Nanobody variants against an archaeal metal-binding protein

The target is a metal-binding protein from Archaea.

Target sequence: MHKEELIHLHTLMVQLKKYFEEERNGRFSKYDSLQISPVHIHRSKAEHKHAIFVLGTELAKTIARDDSPGIGRTSTRMEELADQNMPSSPSPKLEA

Starting nanobody, numbered sequentially along the chain: EVQLLESGGGEVQPGGSLRLSCAASGFTADLTFLSWYRQAPGKQREWVSGILEAIGTGYAESVKGRFTISRDNAKNTLYLQMSSLRAEDTAVYYCARYDIYLDSGGRVRILDVWGQGTLVTVKP

Here is the predicted structure of the unmutated complex.
Amino acid sequence: MHKEELIHLHTLMVQLKKYFEEERNGRFSKYDSLQISPVHIHRSKAEHKHAIFVLGTELAKTIARDDSPGIGRTSTRMEELADQNMPSSPSPKLEA
Amino acid sequence: EVQLLESGGGEVQPGGSLRLSCAASGFTADLTFLSWYRQAPGKQREWVSGILEAIGTGYAESVKGRFTISRDNAKNTLYLQMSSLRAEDTAVYYCARYDIYLDSGGRVRILDVWGQGTLVTVKP
């Protein structure tokens, strides 16, 4: 997947995050701790991909508490993908 | 054609303030990322701040709490309010625009445009 496609997807997922924060008491503490959003277009493709899977995990957990059992399995899968796509070498935070 | 023009640079004492402006010409795509970058002499260009209206703002750690990015959509102008300036903020500041769009073949594309830069000098 090209970087611009990942950034576009990341943007859509943050819009979903905002909806769930405002309307469904969603909490996204793991994603927030990454201190990355789609506006950080200078960050690597790997950093954006990892953030997408972390956010996807928390989105699916938020949806699953509304009695959607299939979504619980999706949350587990997203967590596995986030772990598999950890950035191999963290970018120096002091430069960004 | 999209063009970017920075202004507002100049010389300032440490602790001073400046407001940079970036006038955009042309049309805004649905996903338009606006950013400020800077390049000090002998250093690589570094990201300073960015804004995407639907998402919010971001800042480099070295400028958090001192710089504020904003956009005036009516004027098609991007701003960087710089406060508590330090000698290490001396650089040429560039605005940049990244448009993400679907081309006629349905492929996701990026168009990036850069201004020519405006010099900010913080005197010792």
């Amino acid at each position: 997947m090209h970087k611009e496609e990942l950034i576009h997807l990341h943007t859509l997922m943050v819009q979903l995050k905002k909806y769930f924060e405002e309307e469904r008491n969603g909490r996204f503490s793991k994603y927030d701790s990454l201190q990355i959003s789609p506006v950080h277009i200078h960050r690597s493709k790997a950093e954006h991909k990892h953030a997408i899977f972390v956010l996807g995990t928390e989105l699916a957990k938020t949806i699953a508490r509304d009695d959607s059992p299939g979504i619980g399995r999706t949350s587990t899968r997203m967590e596995e993908l986030a772990d598999q796509n950890m950035p191999s070498s963290p970018s120096p935070k002091l430069e960004a | 054609e999209v063009q970017l023009l920075e202004s507002g640079g100049g010389e300032v004492q440490p602790g001073g303030s400046l407001r940079l402006s970036c006038a955009a010409s042309g049309f805004t795509a649905d996903l338009t990322f606006l950013s400020w970058y800077r390049q000090a002499p002998g250093k690589q260009r570094e990201w300073v701040s960015g804004i995407l209206e639907a998402i919010g703002t971001g800042y480099a750690e070295s400028v958090k709490g001192r710089f504020t990015i904003s956009r005036d959509n009516a004027k098609n102008t991007l701003y960087l309010q710089m406060s508590s300036l330090r000698a290490e903020d001396t650089a040429v500041y560039y605005c940049a625009r990244y448009d993400i769009y679907l081309d006629s073949g349905g492929r996701v594309r990026i168009l990036d445009v850069w201004g020519q830069g405006t010099l900010v000098t913080v005197k010792p």

All structures and outcomes here are computed, and none has been confirmed by experiment.

Problem: Assess whether I100W, in the binder's CDR3, is likely to gain or lose affinity relative to the parent, meaning the best design so far.

Solution: It is likely to lose affinity and is set aside. Binder Ile100 rests against Ile7 and His8 on a target helix. With tryptophan the binder cannot be placed confidently, perhaps because the ring is too bulky.

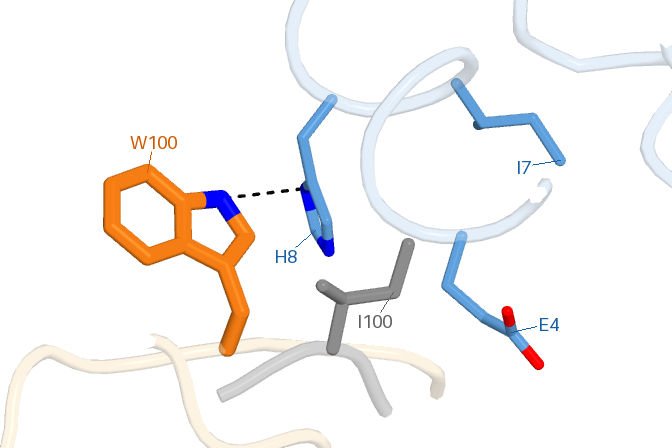
I100W near target Glu4, Ile7 and His8, with the old side chain gray, the new one orange and target residues blue. The close-ups each come from a single predicted structure, whose polar contacts are dashed; some don't hold up in repeat predictions, and the text doesn't count them.

Problem: Is the I100V variant predicted to bind the target more strongly?

Solution: No, it is predicted to bind more weakly, and its placement is uncertain. Valine may be too short to reach target Ile7 and His8. Losses with both larger and smaller residues suggest a close fit for Ile100, which stays.

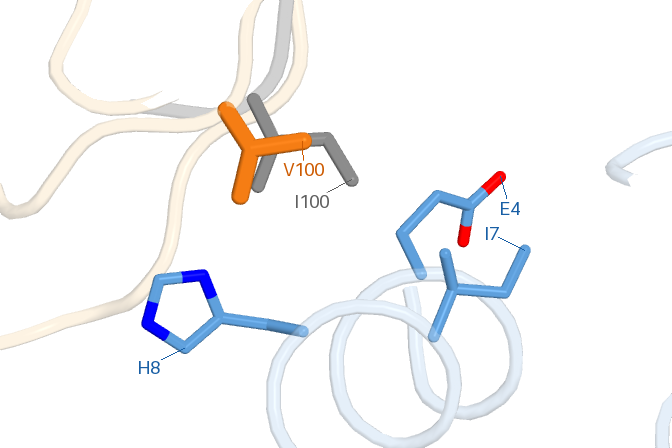
I100V near target Glu4, Ile7 and His8.

Problem: Does Y98V, in CDR3, weaken the modelled interaction?

Solution: Yes, the modelled interaction weakens, so the parent keeps Tyr98. That tyrosine lies against Ile41 in a target loop. Valine gives no reliable bound structure and probably lacks the ring's reach.

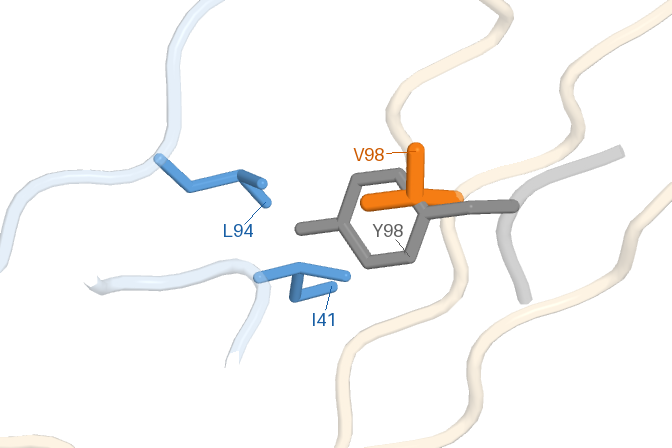
Y98V with target Ile41 and Leu94.

Problem: Assess whether the L52F variant, in CDR2, is likely to gain or lose affinity.

Solution: It is likely to lose affinity and is dropped. Binder Leu52 only grazes target Thr11 and Val39. A rigid aromatic ring may not fit there, though the complex is too uncertain to show this.

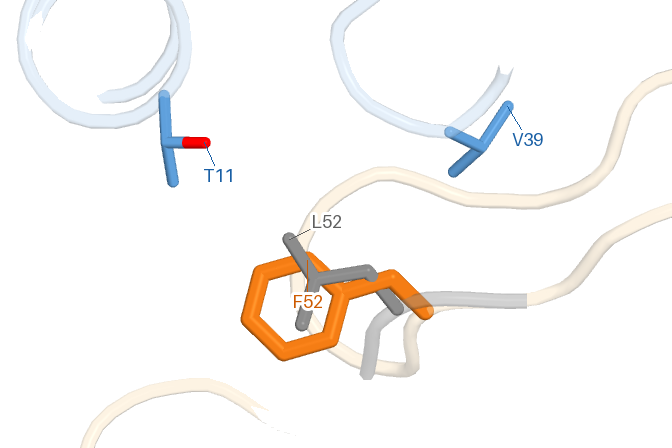
L52F beside target Thr11 and Val39.

Problem: Is the F33Y variant, in CDR1, predicted to bind more strongly?

Solution: No, weaker binding is predicted, with no dependable geometry. Binder Phe33 nestles among target Ile7, Pro38, Val39 and Ile41. Burying a hydroxyl among these nonpolar side chains is plausibly costly, and phenylalanine stays.

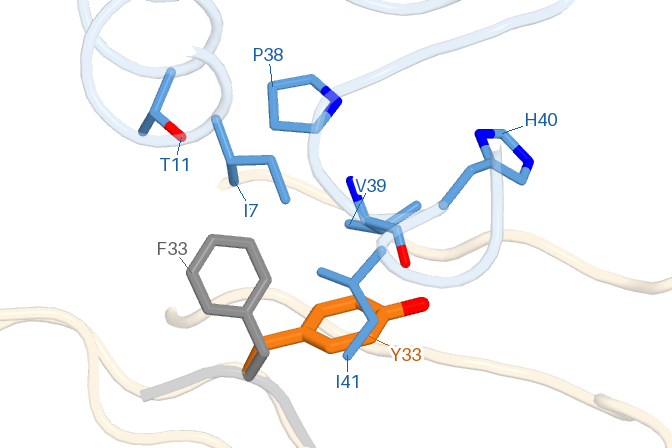
F33Y laid onto the parent's pose, with target Ile7, Thr11, Pro38, Val39, His40 and Ile41.

Problem: Does L52V weaken the predicted interaction?

Solution: No, the predicted interaction is essentially unaffected, and the parent stands. Valine sits more firmly against target Val39 than leucine does. However, binder Leu31 loses contact with target His8, and binder Ile55 with target Val39, so the effects may cancel.

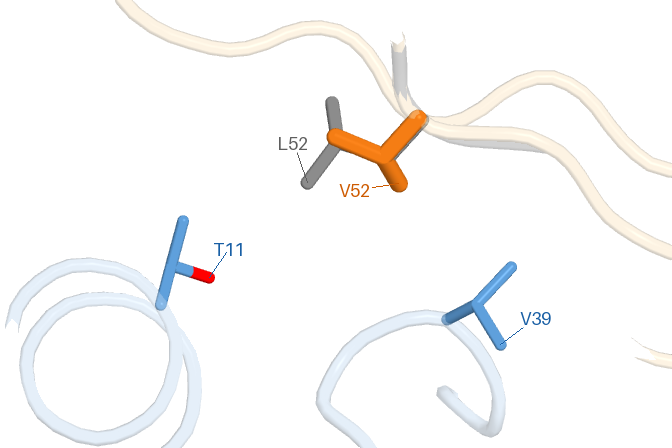
L52V beside target Thr11 and Val39.

Problem: Assess whether the I55W variant, in CDR2, is likely to gain or lose affinity.

Solution: It is likely to lose affinity and is not kept. Binder Ile55 bridges the target's helix (Thr11, Val14, Gln15) and loop (Pro38, Val39), while its backbone hydrogen-bonds to target Lys18. Tryptophan leaves the binding mode unresolved, possibly by overfilling this groove.

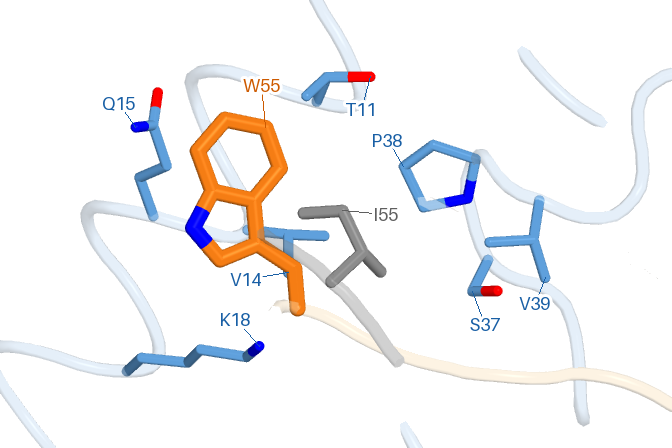
I55W among target Thr11, Val14, Gln15, Lys18, Pro38 and Val39.

Problem: Is the I55E variant predicted to bind more strongly?

Solution: No, it is expected to bind more weakly, so Ile55 remains. No trustworthy complex emerges, but glutamate would bring a charge to where isoleucine meets target Val14, Pro38 and Val39, which probably cannot compensate for stripping away its water.

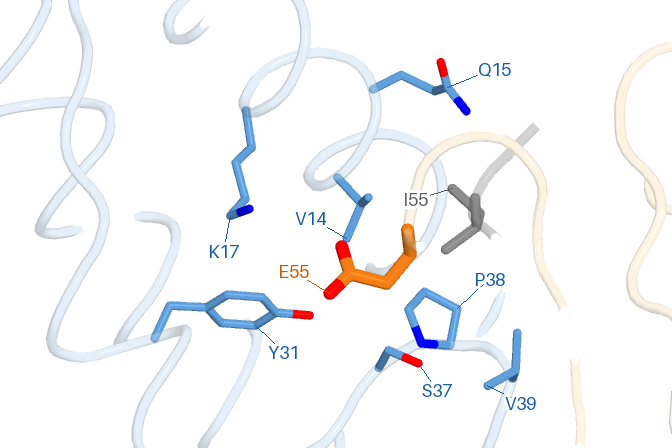
I55E with target Val14, Gln15, Lys17, Tyr31, Pro38 and Val39.

Problem: Do I55P and Y98A together weaken the modelled interaction?

Solution: Yes, they are predicted to weaken it, leaving the binder's position unclear, and neither is kept. Proline may distort the backbone that bonds to target Lys18, while alanine removes the ring that meets target Ile41. Their separate shares are unknown.

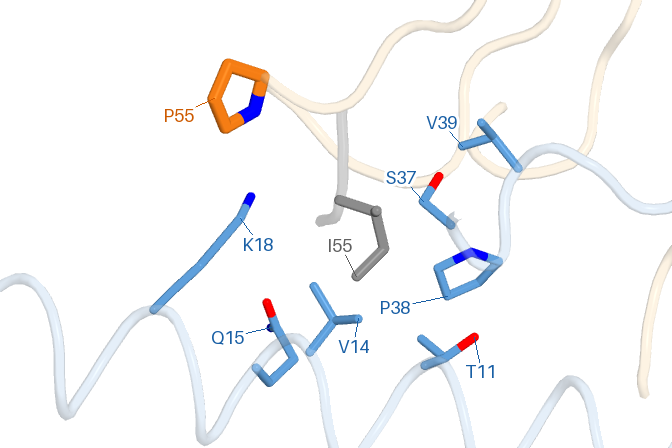
I55P laid onto the parent's pose, with target Thr11, Val14, Gln15, Lys18, Pro38 and Val39.

Problem: Assess whether the G58N variant, in CDR2, is likely to gain or lose affinity.

Solution: It is likely to lose affinity, so the binder keeps Gly58, which skims target Val39 and His40. Asparagine may crowd that loop or strain the binder's backbone, but the structure is too doubtful to tell.

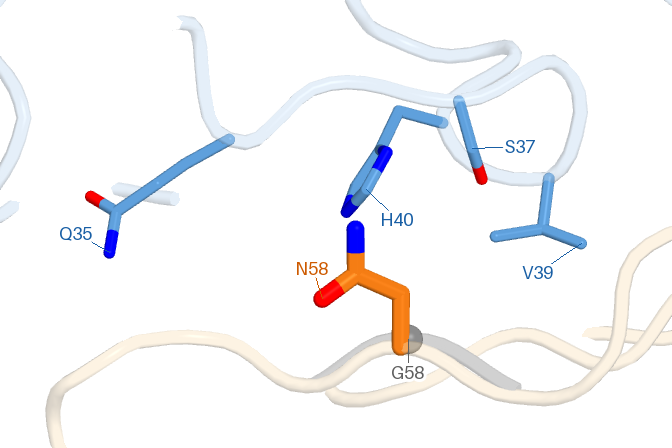
G58N laid onto the parent's pose, with target Gln35, Ser37, Val39 and His40.

Problem: Is the L31K variant, in CDR1, predicted to bind more strongly?

Solution: No, computed binding is weaker, and the change is dropped. Binder Leu31 leans on target His8 and Thr11. Lysine yields no settled arrangement, and its length or charge may suit this patch poorly.

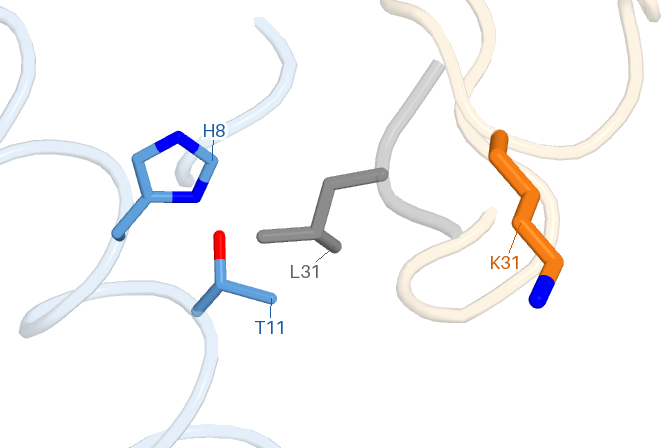
L31K near target His8 and Thr11.

Problem: Does L52N weaken the predicted interaction?

Solution: No, the predicted interaction tightens, and this variant becomes the parent. Asparagine only brushes target Val39 and loses leucine's faint contact with target Thr11, so its own contacts do not explain the gain. Binder Tyr98 now reaches target Ile7, suggesting an indirect effect.

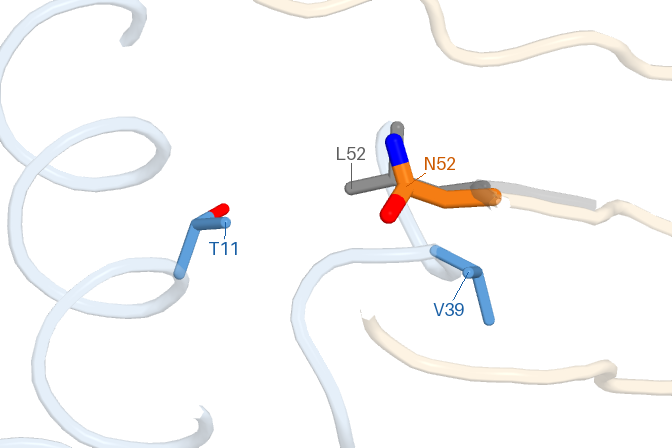
L52N beside target Thr11 and Val39.

Problem: Assess whether the Y59F variant, in CDR2, is likely to gain or lose affinity.

Solution: Likely neither; predicted affinity holds, and the parent keeps Tyr59. The tyrosine has no consistent target contact and phenylalanine scarcely reaches target His40, so the hydroxyl seems to matter little.

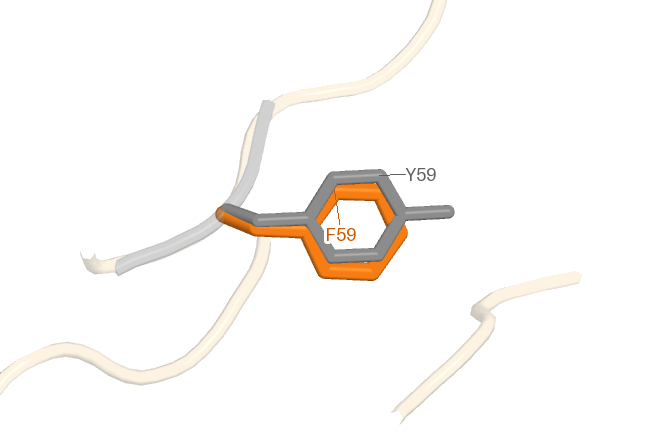
Y59F, with no target residue close enough to be drawn.

Problem: Is the I110H variant, in CDR3, predicted to bind more strongly?

Solution: Yes, stronger binding is predicted, and I110H joins L52N in the parent. Isoleucine simply lies against target Glu4, whereas histidine keeps that contact and adds a hydrogen bond. Binder Ile100 also gains contact with Glu4. A polar ring plausibly suits this acidic residue better than a hydrocarbon does.

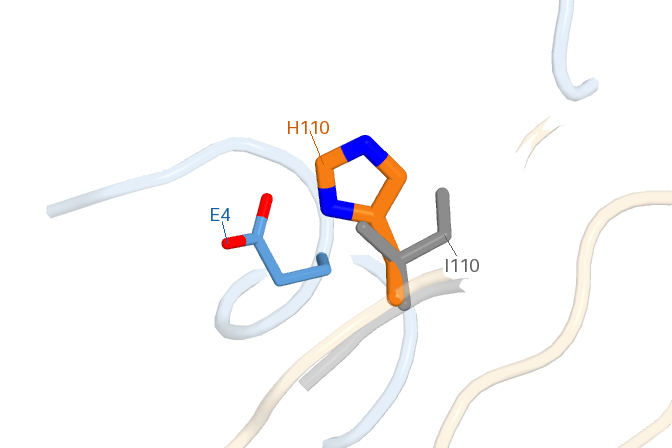
I110H beside target Glu4.

Problem: Do L31N in CDR1 and I51W in CDR2 together weaken the modelled interaction?

Solution: No, the modelled interaction tightens, and both enter the parent. Where leucine offers only nonpolar contact, binder Asn31 hydrogen-bonds to target His8 and Thr11 and still rests on His8. Binder position 51 only grazes target Val39, before and after. The short, neutral amide is a plausible source of the gain, but neither change is tested alone.

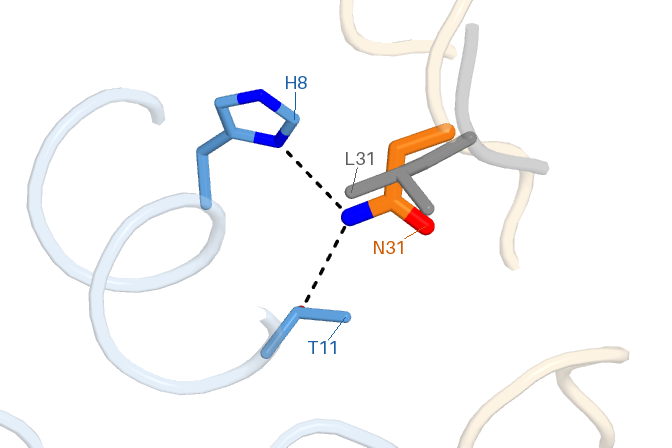
L31N near target His8 and Thr11.

Problem: Assess whether the Y98L variant is likely to gain or lose affinity.

Solution: It is likely to lose a great deal of affinity, so Tyr98 stays. Leucine still meets target Glu4 and Ile41 but no longer Ile7. Binder Asn31 also loses its contact with target His8 and its hydrogen bonds to His8 and Thr11. As with valine, the smaller residue may fail to span helix and loop, unsettling the wider interface.

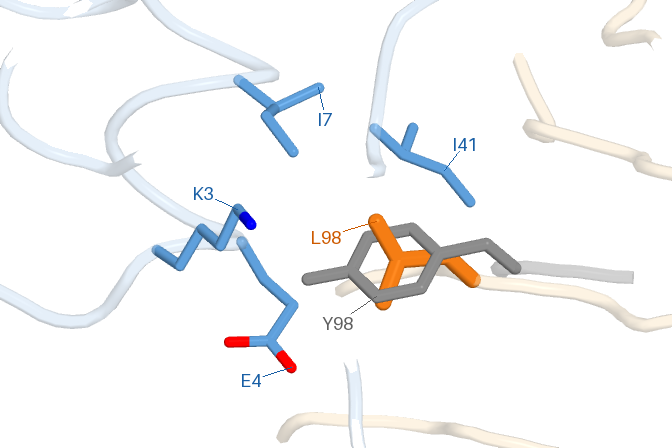
Y98L among target Lys3, Glu4, Ile7 and Ile41.

The best design carries L31N, I51W, L52N and I110H. It has a confidently modelled interface and is predicted to bind far better than the start.

Final sequence: EVQLLESGGGEVQPGGSLRLSCAASGFTADNTFLSWYRQAPGKQREWVSGWNEAIGTGYAESVKGRFTISRDNAKNTLYLQMSSLRAEDTAVYYCARYDIYLDSGGRVRHLDVWGQGTLVTVKP

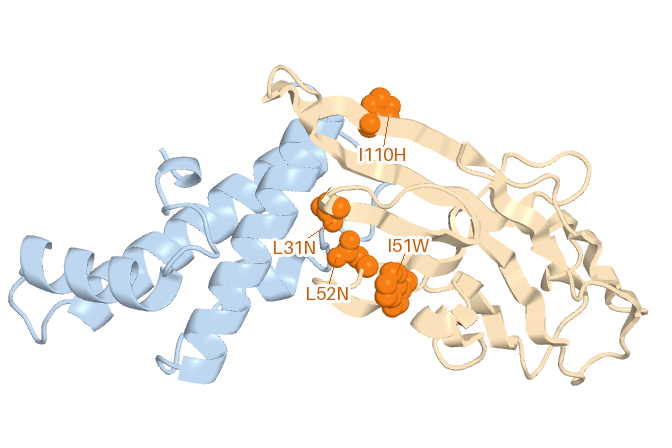
The final complex, with the target pale blue, the binder pale orange and side chains that differ from the start as orange spheres.

The predictions favor a closely fitted nonpolar core between the target's helix and loop. On the binder, that means phenylalanine at 33 against target Ile7, Pro38, Val39 and Ile41, isoleucine at 55 in the groove by target Val14, tyrosine at 98 spanning target Ile7 and Ile41, and isoleucine at 100 along the helix. The backbone of binder Ala54 and Ile55 holds target Lys18, while framework Tyr37 and Trp47 meet target His42.

Around that core, they favor hydrogen-bonding side chains: histidine at binder position 110 for target Glu4, and asparagine at 31, tested only alongside Trp51, for target His8 and Thr11. Asparagine is also preferred at 52. They disfavor bulky rings at 52, 55 and 100, smaller residues at 98 and 100, a hydroxyl at 33, lysine at 31, glutamate at 55 and asparagine in place of Gly58.